The binder covers a largely acidic patch on glycine cleavage system protein H from Hydrogenophilus, where loops, strands and helical turns surround a cluster of nonpolar side chains. It is a 113-residue nanobody, numbered sequentially along its chain rather than by an antibody scheme. All structures and binding outcomes here are computed, and none is measured.

Target sequence: MQTTNAIADDRIYLPTHQWLQPEGEGLWRMGITPFAAEQLGDVVFVELPDREVRVNEDETLFVVESVKTASDVPAPVDLEVLDVNRALHDHPEWLNEAPLHHWIVLFRAEKPIDPEKCLTAETYAQRIAAER

Starting nanobody: QVQLQESGGGLVQPGGSLRLSCAASGTLSSKSVLGWYRQAPGKERELVASIMGDTLPNYAESVEGRFTISRDNVKNTLYLQMNSLKPEDTAMYYCRDSRSESWGQGTQVTVSS

Computed backbone of the complex, before any changes:
């Protein structure tokens, strides 16, 4: 458990501590990393966006609240929300238990995902190690 | 860390075609995001196409339907096929892998009537 540096290599990562997993045809699943969950502490609420809304890059896409703080998670690109993981409304603690297994938003990217803003699993792990 | 080198630019008439190449010093990764950017004089660099793994690529609206990003894992090369070129496509073109820490020199595309 304490080695939350285990990072899945089937997806890319953002410096803001989210992961993006491609679904094809411009579709992406998004969640938070184990490092983000660790920094937040016990997650008590996830404020999910409505389906079919459009969100511009850097605007708040969803909010994760913990016993310690709330974290606004920005949209990584201009996007349309296609679906949200409603189970997280009833089970926000799943983000602490298995953040890599519980996606939060499924979206359609309206612009290309920028390689310069993305980190591979290896690069993300190195960044996390430096932040400790 | 991978190093990338752009080539294939040149002077072409409107409506023409070019294929840009981006040779990698190591293996192109299916686990990173690969992309092509362009920068016209006095303008900011903009991303025109990106691809990850076997997923379908994403394109900027200004090039959709005209440009195709692809990769050849045997040759470790990323391509940008540019068709129906317009004067507004004139720019220095750069490739990028999300593993890269710096930009290459780029390859110049000039579309003039």
């Amino acid at each position: 458990m304490q080695t939350t540096n285990a990072i899945a290599d089937d997806r890319i990562y953002l410096p803001t501590h989210q992961w993006l997993q491609p679904e094809g045809e411009g579709l992406w699943r998004m969640g938070i990393t184990p490092f983000a969950a660790e920094q937040l502490g016990d997650v008590v609420f996830v404020e999910l966006p409505d389906r079919e809304v459009r969100v511009n890059e850097d605007e708040t896409l969803f909010v994760v609240e913990s016993v310690k703080t709330a974290s606004d998670v920005p949209a990584p690109v201009d996007l349309e929300v296609l679906d949200v993981n409603r189970a997280l409304h009833d089970h926000p603690e799943w983000l602490n238990e298995a953040p890599l297994h519980h996606w939060i938003v499924l979206f359609r990217a309206e612009k290309p995902i920028d390689p310069e803003k993305c980190l591979t699993a290896e690069t993300y792990a190195q960044r996390i190690a430096a932040e400790r | 860390q991978v190093q990338l080198q752009e080539s294939g630019g040149g002077l072409v008439q409107p409506g023409g075609s070019l294929r840009l190449s981006c040779a990698a010093s190591g293996t192109l990764s299916s686990k990173s995001v690969l992309g092509w950017y362009r920068q016209a004089p006095g303008k900011e660099r903009e991303l025109v196409a990106s691809i990850m793994g076997d997923t379908l690529p994403n394109y900027a609206e200004s090039v959709e339907g005209r440009f195709t990003i692809s990769r050849d894992n045997v040759k470790n090369t990323l391509y940008l096929q540019m068709n129906s070129l317009k004067p507004e496509d004139t720019a220095m073109y750069y490739c990028r892998d999300s593993r890269s820490e710096s930009w290459g020199q780029g390859t110049q595309v000039t579309v003039s009537s």

The patch runs from the target's Asp9–Ile12 across Pro22–Trp28 to Pro112–Thr120. Each mutant is built on the current lead and compared with it, beginning with the starting nanobody.

## Position 98

Is Ser98Val harmful or helpful to the complex? It is predicted to be very harmful. In CDR3, Ser98 rests against the target's Pro115 and Cys118, whereas the mutant cannot be placed reliably on the target. A branched side chain may be too bulky here.

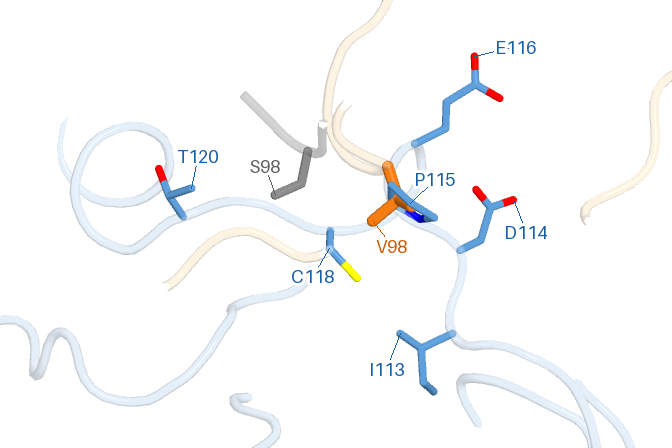
Ser98Val is laid onto the earlier pose near the target's Pro115 and Cys118, with the old side chain gray, the new one orange and target residues blue. Here and below, any dashes link polar atoms that lie close in one sampled model; only those that persist from model to model count as bonds in the text.

## Positions 32, 34 and 35

Do Ser32Asn, Leu34Val and Gly35Leu make the binder stick better? No, predicted binding is far worse. In CDR1, Ser32 only grazes the target's Thr120, and Leu34 and Gly35 its Pro115. The mutant has no dependable pose. Crowding at position 35 is plausible, but any of the three could be responsible.

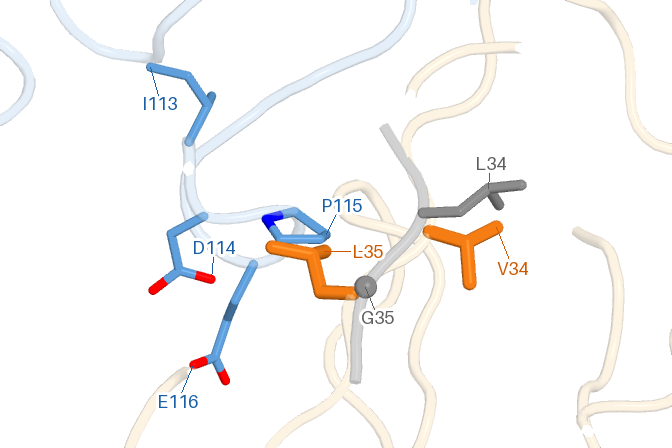
Gly35Leu and Leu34Val are laid onto the earlier pose beside the target's Ile113 to Glu116.

## Positions 33 and 35

Which binds more tightly, the mutant with Val33Tyr and Gly35Met or the current lead? The lead does, by a wide computed margin. Its Val33 nestles among the target's Ile12, Ile113, Pro115 and Cys118, with Gly35 just reaching Pro115. The mutant's placement is uncertain, perhaps because two larger side chains overfill this space.

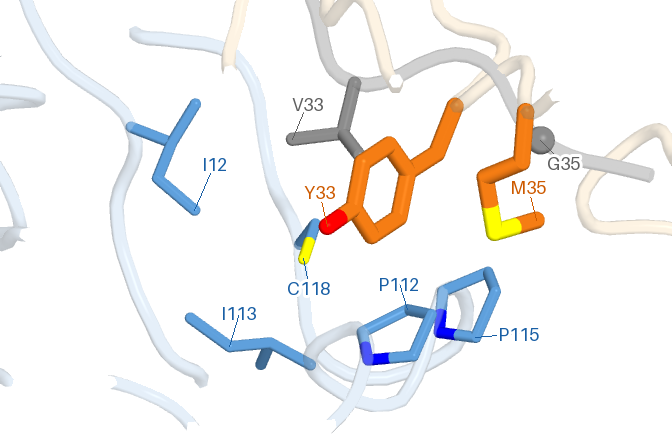
Val33Tyr and Gly35Met are shown with the target's Ile12, Ile113, Pro115 and Cys118.

## Positions 34, 59 and 96

Which way does affinity move with Leu34Asp, Tyr59Phe and Arg96His? Downward, in the prediction, and no clear pose emerges. The binder's Leu34 and Tyr59 make only marginal contact, but Arg96 in CDR3 forms a salt bridge with the target's Glu116. Histidine, shorter and mostly neutral, would struggle to replace it, though a charge at the normally buried position 34 could also hurt.

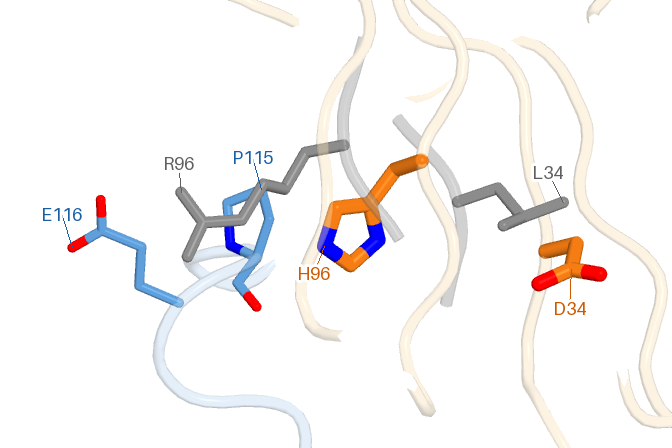
Arg96His and Leu34Asp are shown near the target's Pro115 and Glu116.

## Positions 33 and 56

Should I worry about what Val33Leu and Leu56Tyr do to binding? No, they are expected to enhance it. Leu33 keeps the target's Ile12, Ile113 and Pro115 while releasing Cys118. In CDR2, Leu56 lies against the target's Glu25, whereas Tyr56 covers Pro22, Glu23 and Gly24, a surface that plausibly suits a flat ring.

The binder's Ser50 gains packing on the target's Pro115 as Tyr37 and Arg96 lose theirs, and Thr55 leaves the target's Pro22. Both substitutions enter the current lead, their separate contributions unknown.

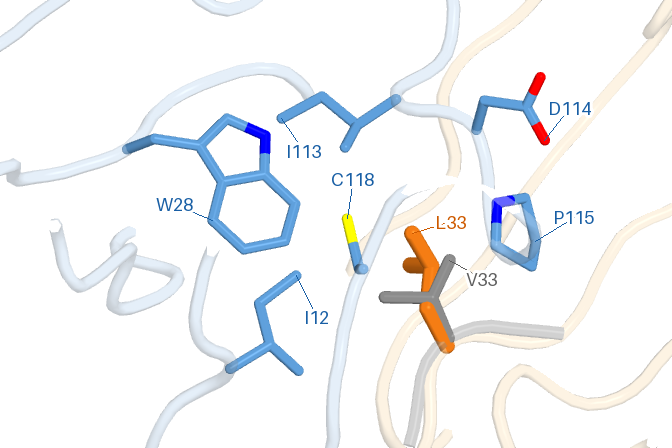
Val33Leu is shown among the target's Ile12, Trp28, Ile113 and Pro115.

## Positions 33 and 97

If the current lead acquires Leu33Ile and Asp97Thr, where does binding go? Most likely downward, by the calculation. Ile33 holds the target's Ile113 and Pro115 but misses Ile12, suggesting that leucine's shape reaches better. Position 97 skims the target's Pro115 either way. Elsewhere, Lys31 and Tyr56 stop packing on the target's Asp9 and Glu23, respectively, and Tyr37 loses its hydrogen bond to the target's Glu116 backbone.

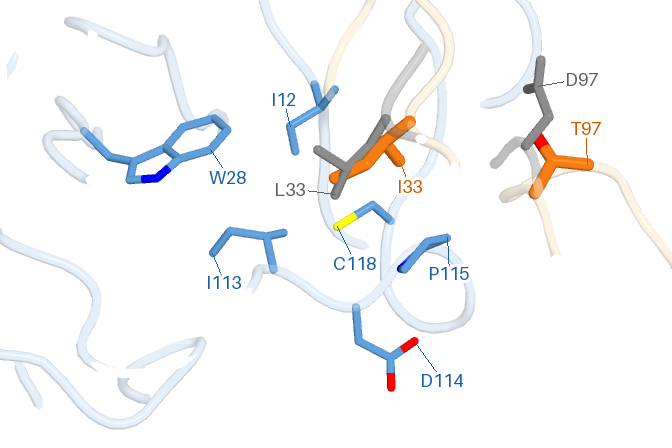
Leu33Ile and Asp97Thr are shown with the target's Ile12, Ile113 and Pro115.

## Position 58

Does Asn58Gly harm or help the complex? It is predicted to help, and joins the current lead. Asn58 in CDR2 presses on the target's Pro112, while glycine hardly reaches it. Less contact does not itself explain a gain, but removing the side chain may relieve crowding or let the backbone settle.

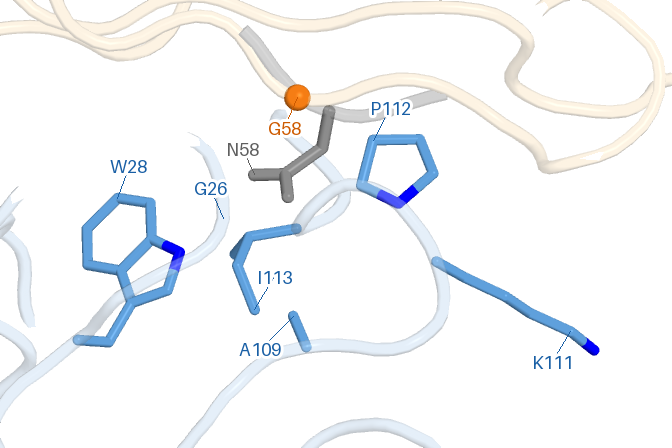
Asn58Gly is shown near the target's Trp28, Lys111, Pro112 and Ile113.

## Position 98 again

Does Ser98Gly improve the binder's grip? No, modelled binding worsens. Glycine gives up most of serine's contact with the target's Pro115, and packing on the target's Glu116 passes from Arg96 to Trp103. Together with the valine result, this suggests that position 98 needs a small side chain.

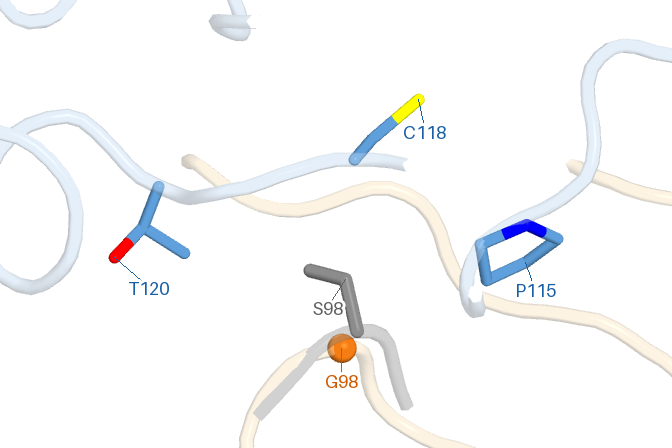
Ser98Gly is shown beside the target's Pro115, Cys118 and Thr120.

## Position 28

Between the Leu28Ile mutant and the current lead, which binds more tightly? Neither, as they look equivalent in the prediction. This CDR1 position makes no lasting target contact with either side chain, and the lead is unchanged.

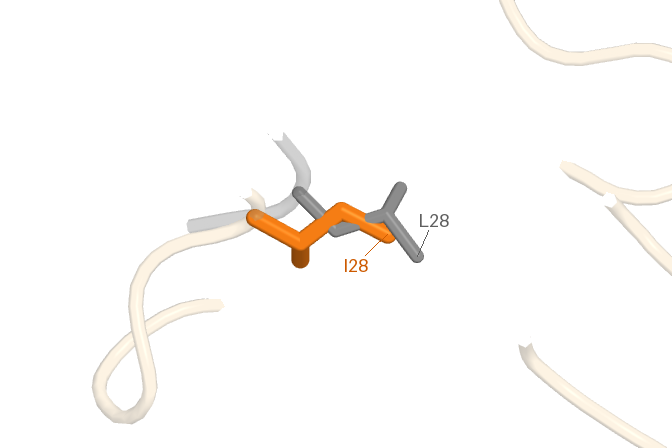
Leu28Ile is shown with no target residue close enough to draw.

## Positions 59 and 96

Where do Tyr59Leu and Arg96Asn take affinity? Computed affinity falls. Asn96 loses arginine's packing and salt bridge with the target's Glu116 and merely brushes Pro115. Position 59 is peripheral before and after, so the missing charge pair is the likelier cause.

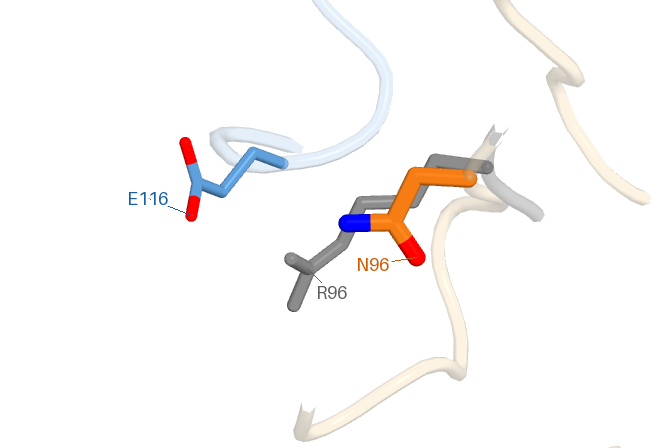
Arg96Asn is shown with the target's Glu116.

## Position 58 again

Is Gly58Arg a reason to worry about binding? Yes, it is predicted to worsen sharply. Glycine sits lightly beside the target's Pro112, while the arginine mutant finds no convincing pose. Since glycine also beats asparagine, space here is probably tight.

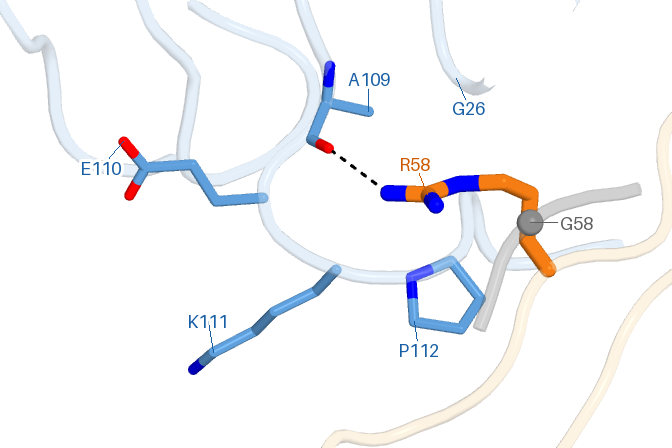
Gly58Arg is shown near the target's Gly26 and Ala109 to Pro112.

## Positions 56, 57 and 97

Supposing the current lead takes on Tyr56Trp, Pro57Lys and Asp97Leu, how does binding move? Steeply downward, according to the model. Trp56 abandons the target's Pro22–Gly24 for Gly26, Trp28, Pro112 and Ile113, hydrogen bonding to the Gly26 backbone. Lys57 loses proline's faint contact with the target's Glu25 and Gly26, and position 97 stays marginal.

The binder's Lys31 adds the target's Asp10, and Arg99 trades the target's Thr120 for Leu119. These contacts do not readily explain so large a drop.

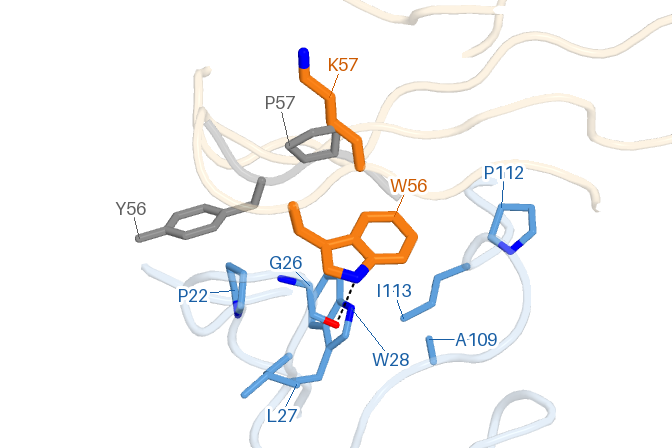
Tyr56Trp and Pro57Lys are shown with the target's Pro22, Gly26, Trp28, Pro112 and Ile113.

## Positions 28, 52 and 99

Are Leu28Ile, Met52Phe and Arg99Lys harmful or helpful together? They are predicted to help, and all three enter the current lead. Phe52 in CDR2 retains the target's Arg11, Ile12 and Pro22 and exchanges Trp28 for Asp10. In CDR3, Arg99's packing on the target's Thr120 gives way to a salt bridge from Lys99 to its Glu122. Ile28 remains out of contact and is neutral alone, so the gain probably comes from the ring, the charge pair or both.

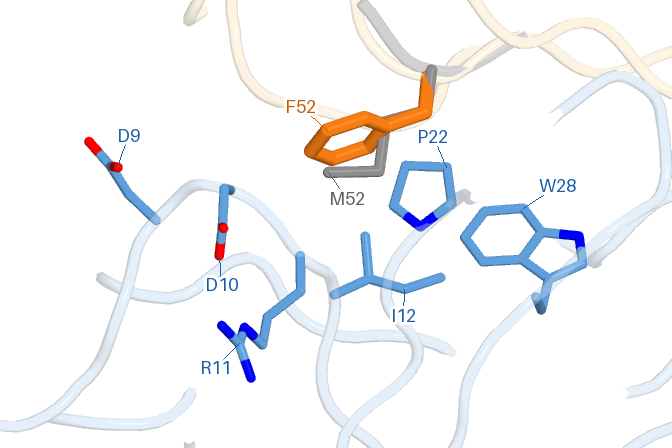
Met52Phe is shown among the target's Asp9 to Ile12, Pro22 and Trp28.

## Positions 35, 52 and 97

Do Gly35Tyr, Phe52Val and Asp97Leu strengthen binding? No, the model makes it much worse and cannot settle on a pose. Valine is probably too short to replace Phe52 along the target's Asp10–Ile12 and Pro22. Tyr35 may also crowd the target's Pro115, which Gly35 and Asp97 only graze. The three effects cannot be separated.

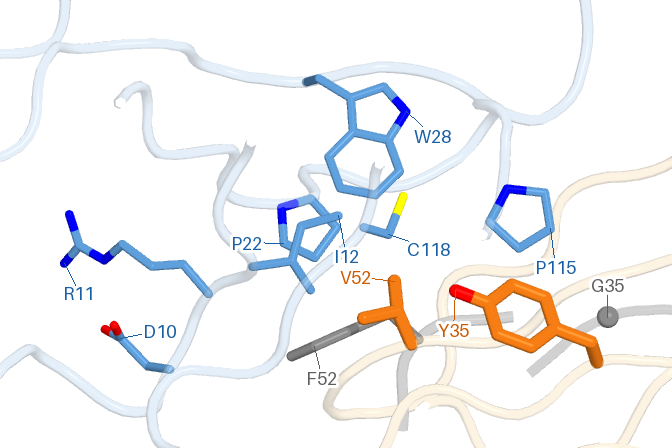
Phe52Val and Gly35Tyr are shown with the target's Arg11, Ile12, Pro22 and Pro115.

## Position 57

Which binds more tightly, the Pro57Arg mutant or the current lead? They are predicted to be about level, so proline stays. Pro57 rests on the target's Glu25, while arginine finds no stable partner. The neighboring Tyr56 shifts from the target's Pro22–Gly24 to Trp28 and Ile113, hydrogen bonding to the latter's backbone, which may offset the losses.

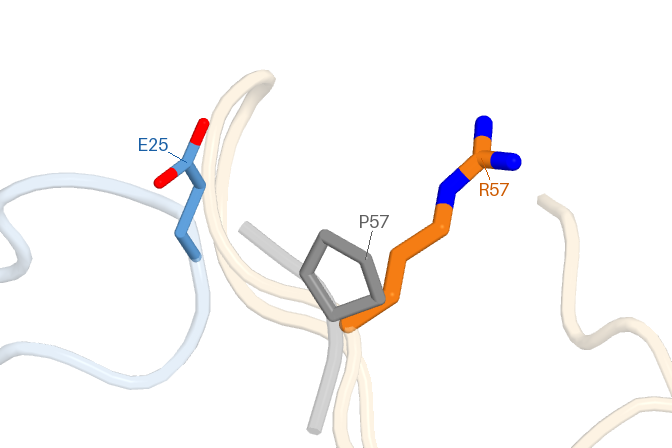
Pro57Arg is shown with the target's Glu25.

## Positions 52 and 56

In which direction do Phe52Tyr and Tyr56Leu move affinity? Far downward, in the calculation. Tyr52 keeps the target's Ile12 and Pro22 but swaps Asp10 and Arg11 for Trp28. Leu56 keeps the target's Pro22 and Gly24 but swaps Glu23 for Glu25, and Leu33 loses the target's Ile12.

New contacts from Ser98 to the target's Pro115 backbone and from Lys99 to its Thr120 do not compensate. The added hydroxyl may displace the ring at 52, though losing the ring at 56 could matter as much.

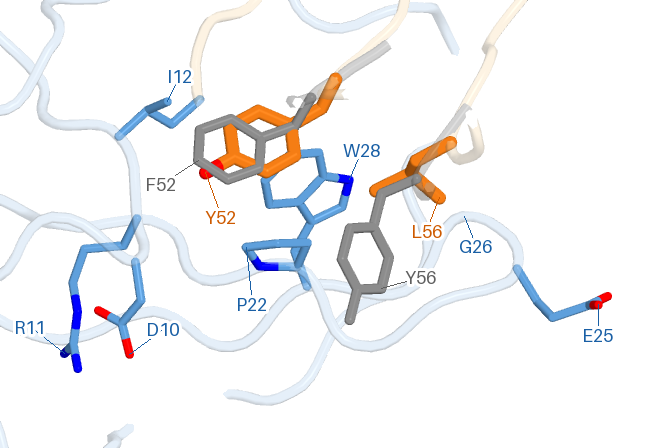
Phe52Tyr and Tyr56Leu are shown with the target's Asp10 to Ile12, Pro22, Glu25 and Trp28.

## Positions 52, 56 and 57

Should Phe52Ile, Tyr56Thr and Pro57Ser worry me? Yes, binding is expected to weaken. Ile52 reaches the target's Pro22 and Trp28 but leaves Asp10–Ile12. Thr56 exchanges tyrosine's packing for a backbone hydrogen bond with the target's Gly26. Ser57 moves from the target's Glu25 to Trp28 and Ile113, bonding to the Ile113 backbone. The binder's Thr55 and Lys99 pick up the target's Gly24 and Thr120, respectively, but this rearrangement apparently cannot replace two aromatic rings.

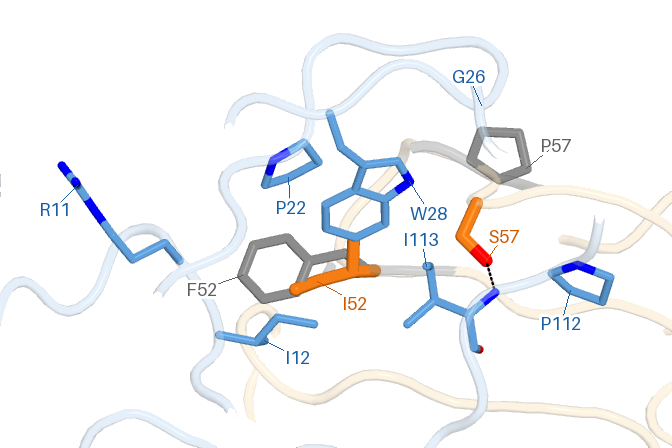
Phe52Ile and Pro57Ser are shown with the target's Ile12, Pro22, Trp28 and Ile113.

## What the predictions favor

The best design carries Leu28Ile, Val33Leu, Met52Phe, Leu56Tyr, Asn58Gly and Arg99Lys. It is predicted to bind far better than the start, with a confidently modelled interface.

Final nanobody: QVQLQESGGGLVQPGGSLRLSCAASGTISSKSLLGWYRQAPGKERELVASIFGDTYPGYAESVEGRFTISRDNVKNTLYLQMNSLKPEDTAMYYCRDSKSESWGQGTQVTVSS

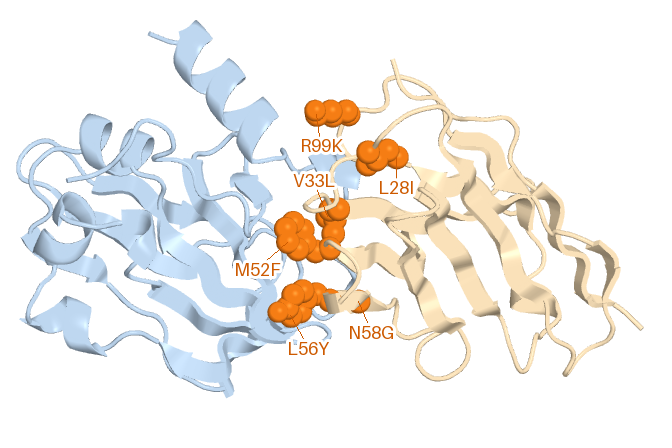
The whole final complex shows the target in pale blue, the binder in pale orange and side chains that differ from the start as orange spheres.

The predictions favor a closely fitted nonpolar center, with Leu33 on the target's Ile12, Ile113 and Pro115, Phe52 along its Asp10–Ile12 and Pro22, and Tyr56 over its Pro22–Gly24. The binder's Tyr37 and Ser50 hydrogen bond to the target's Asp114 and Ile113 backbone, respectively, and Leu47 covers its Pro112, Asp114 and Pro115, although these three are never varied.

At the edges, the favored design pairs Lys31, Arg96 and Lys99 with the target's Asp9, Glu116 and Glu122, respectively. The binder's Glu64 lies near the target's like-charged Glu25, an untested weak point.

The clearest single-substitution evidence favors glycine at binder position 58 and serine at 98, while 28 and 57 tolerate the changes tried alone. The predictions disfavor bulk at 58 and valine or glycine at 98. Less certainly, because other substitutions accompany them, they also argue against enlarging Gly35, removing Arg96's charge or replacing Phe52 and Tyr56.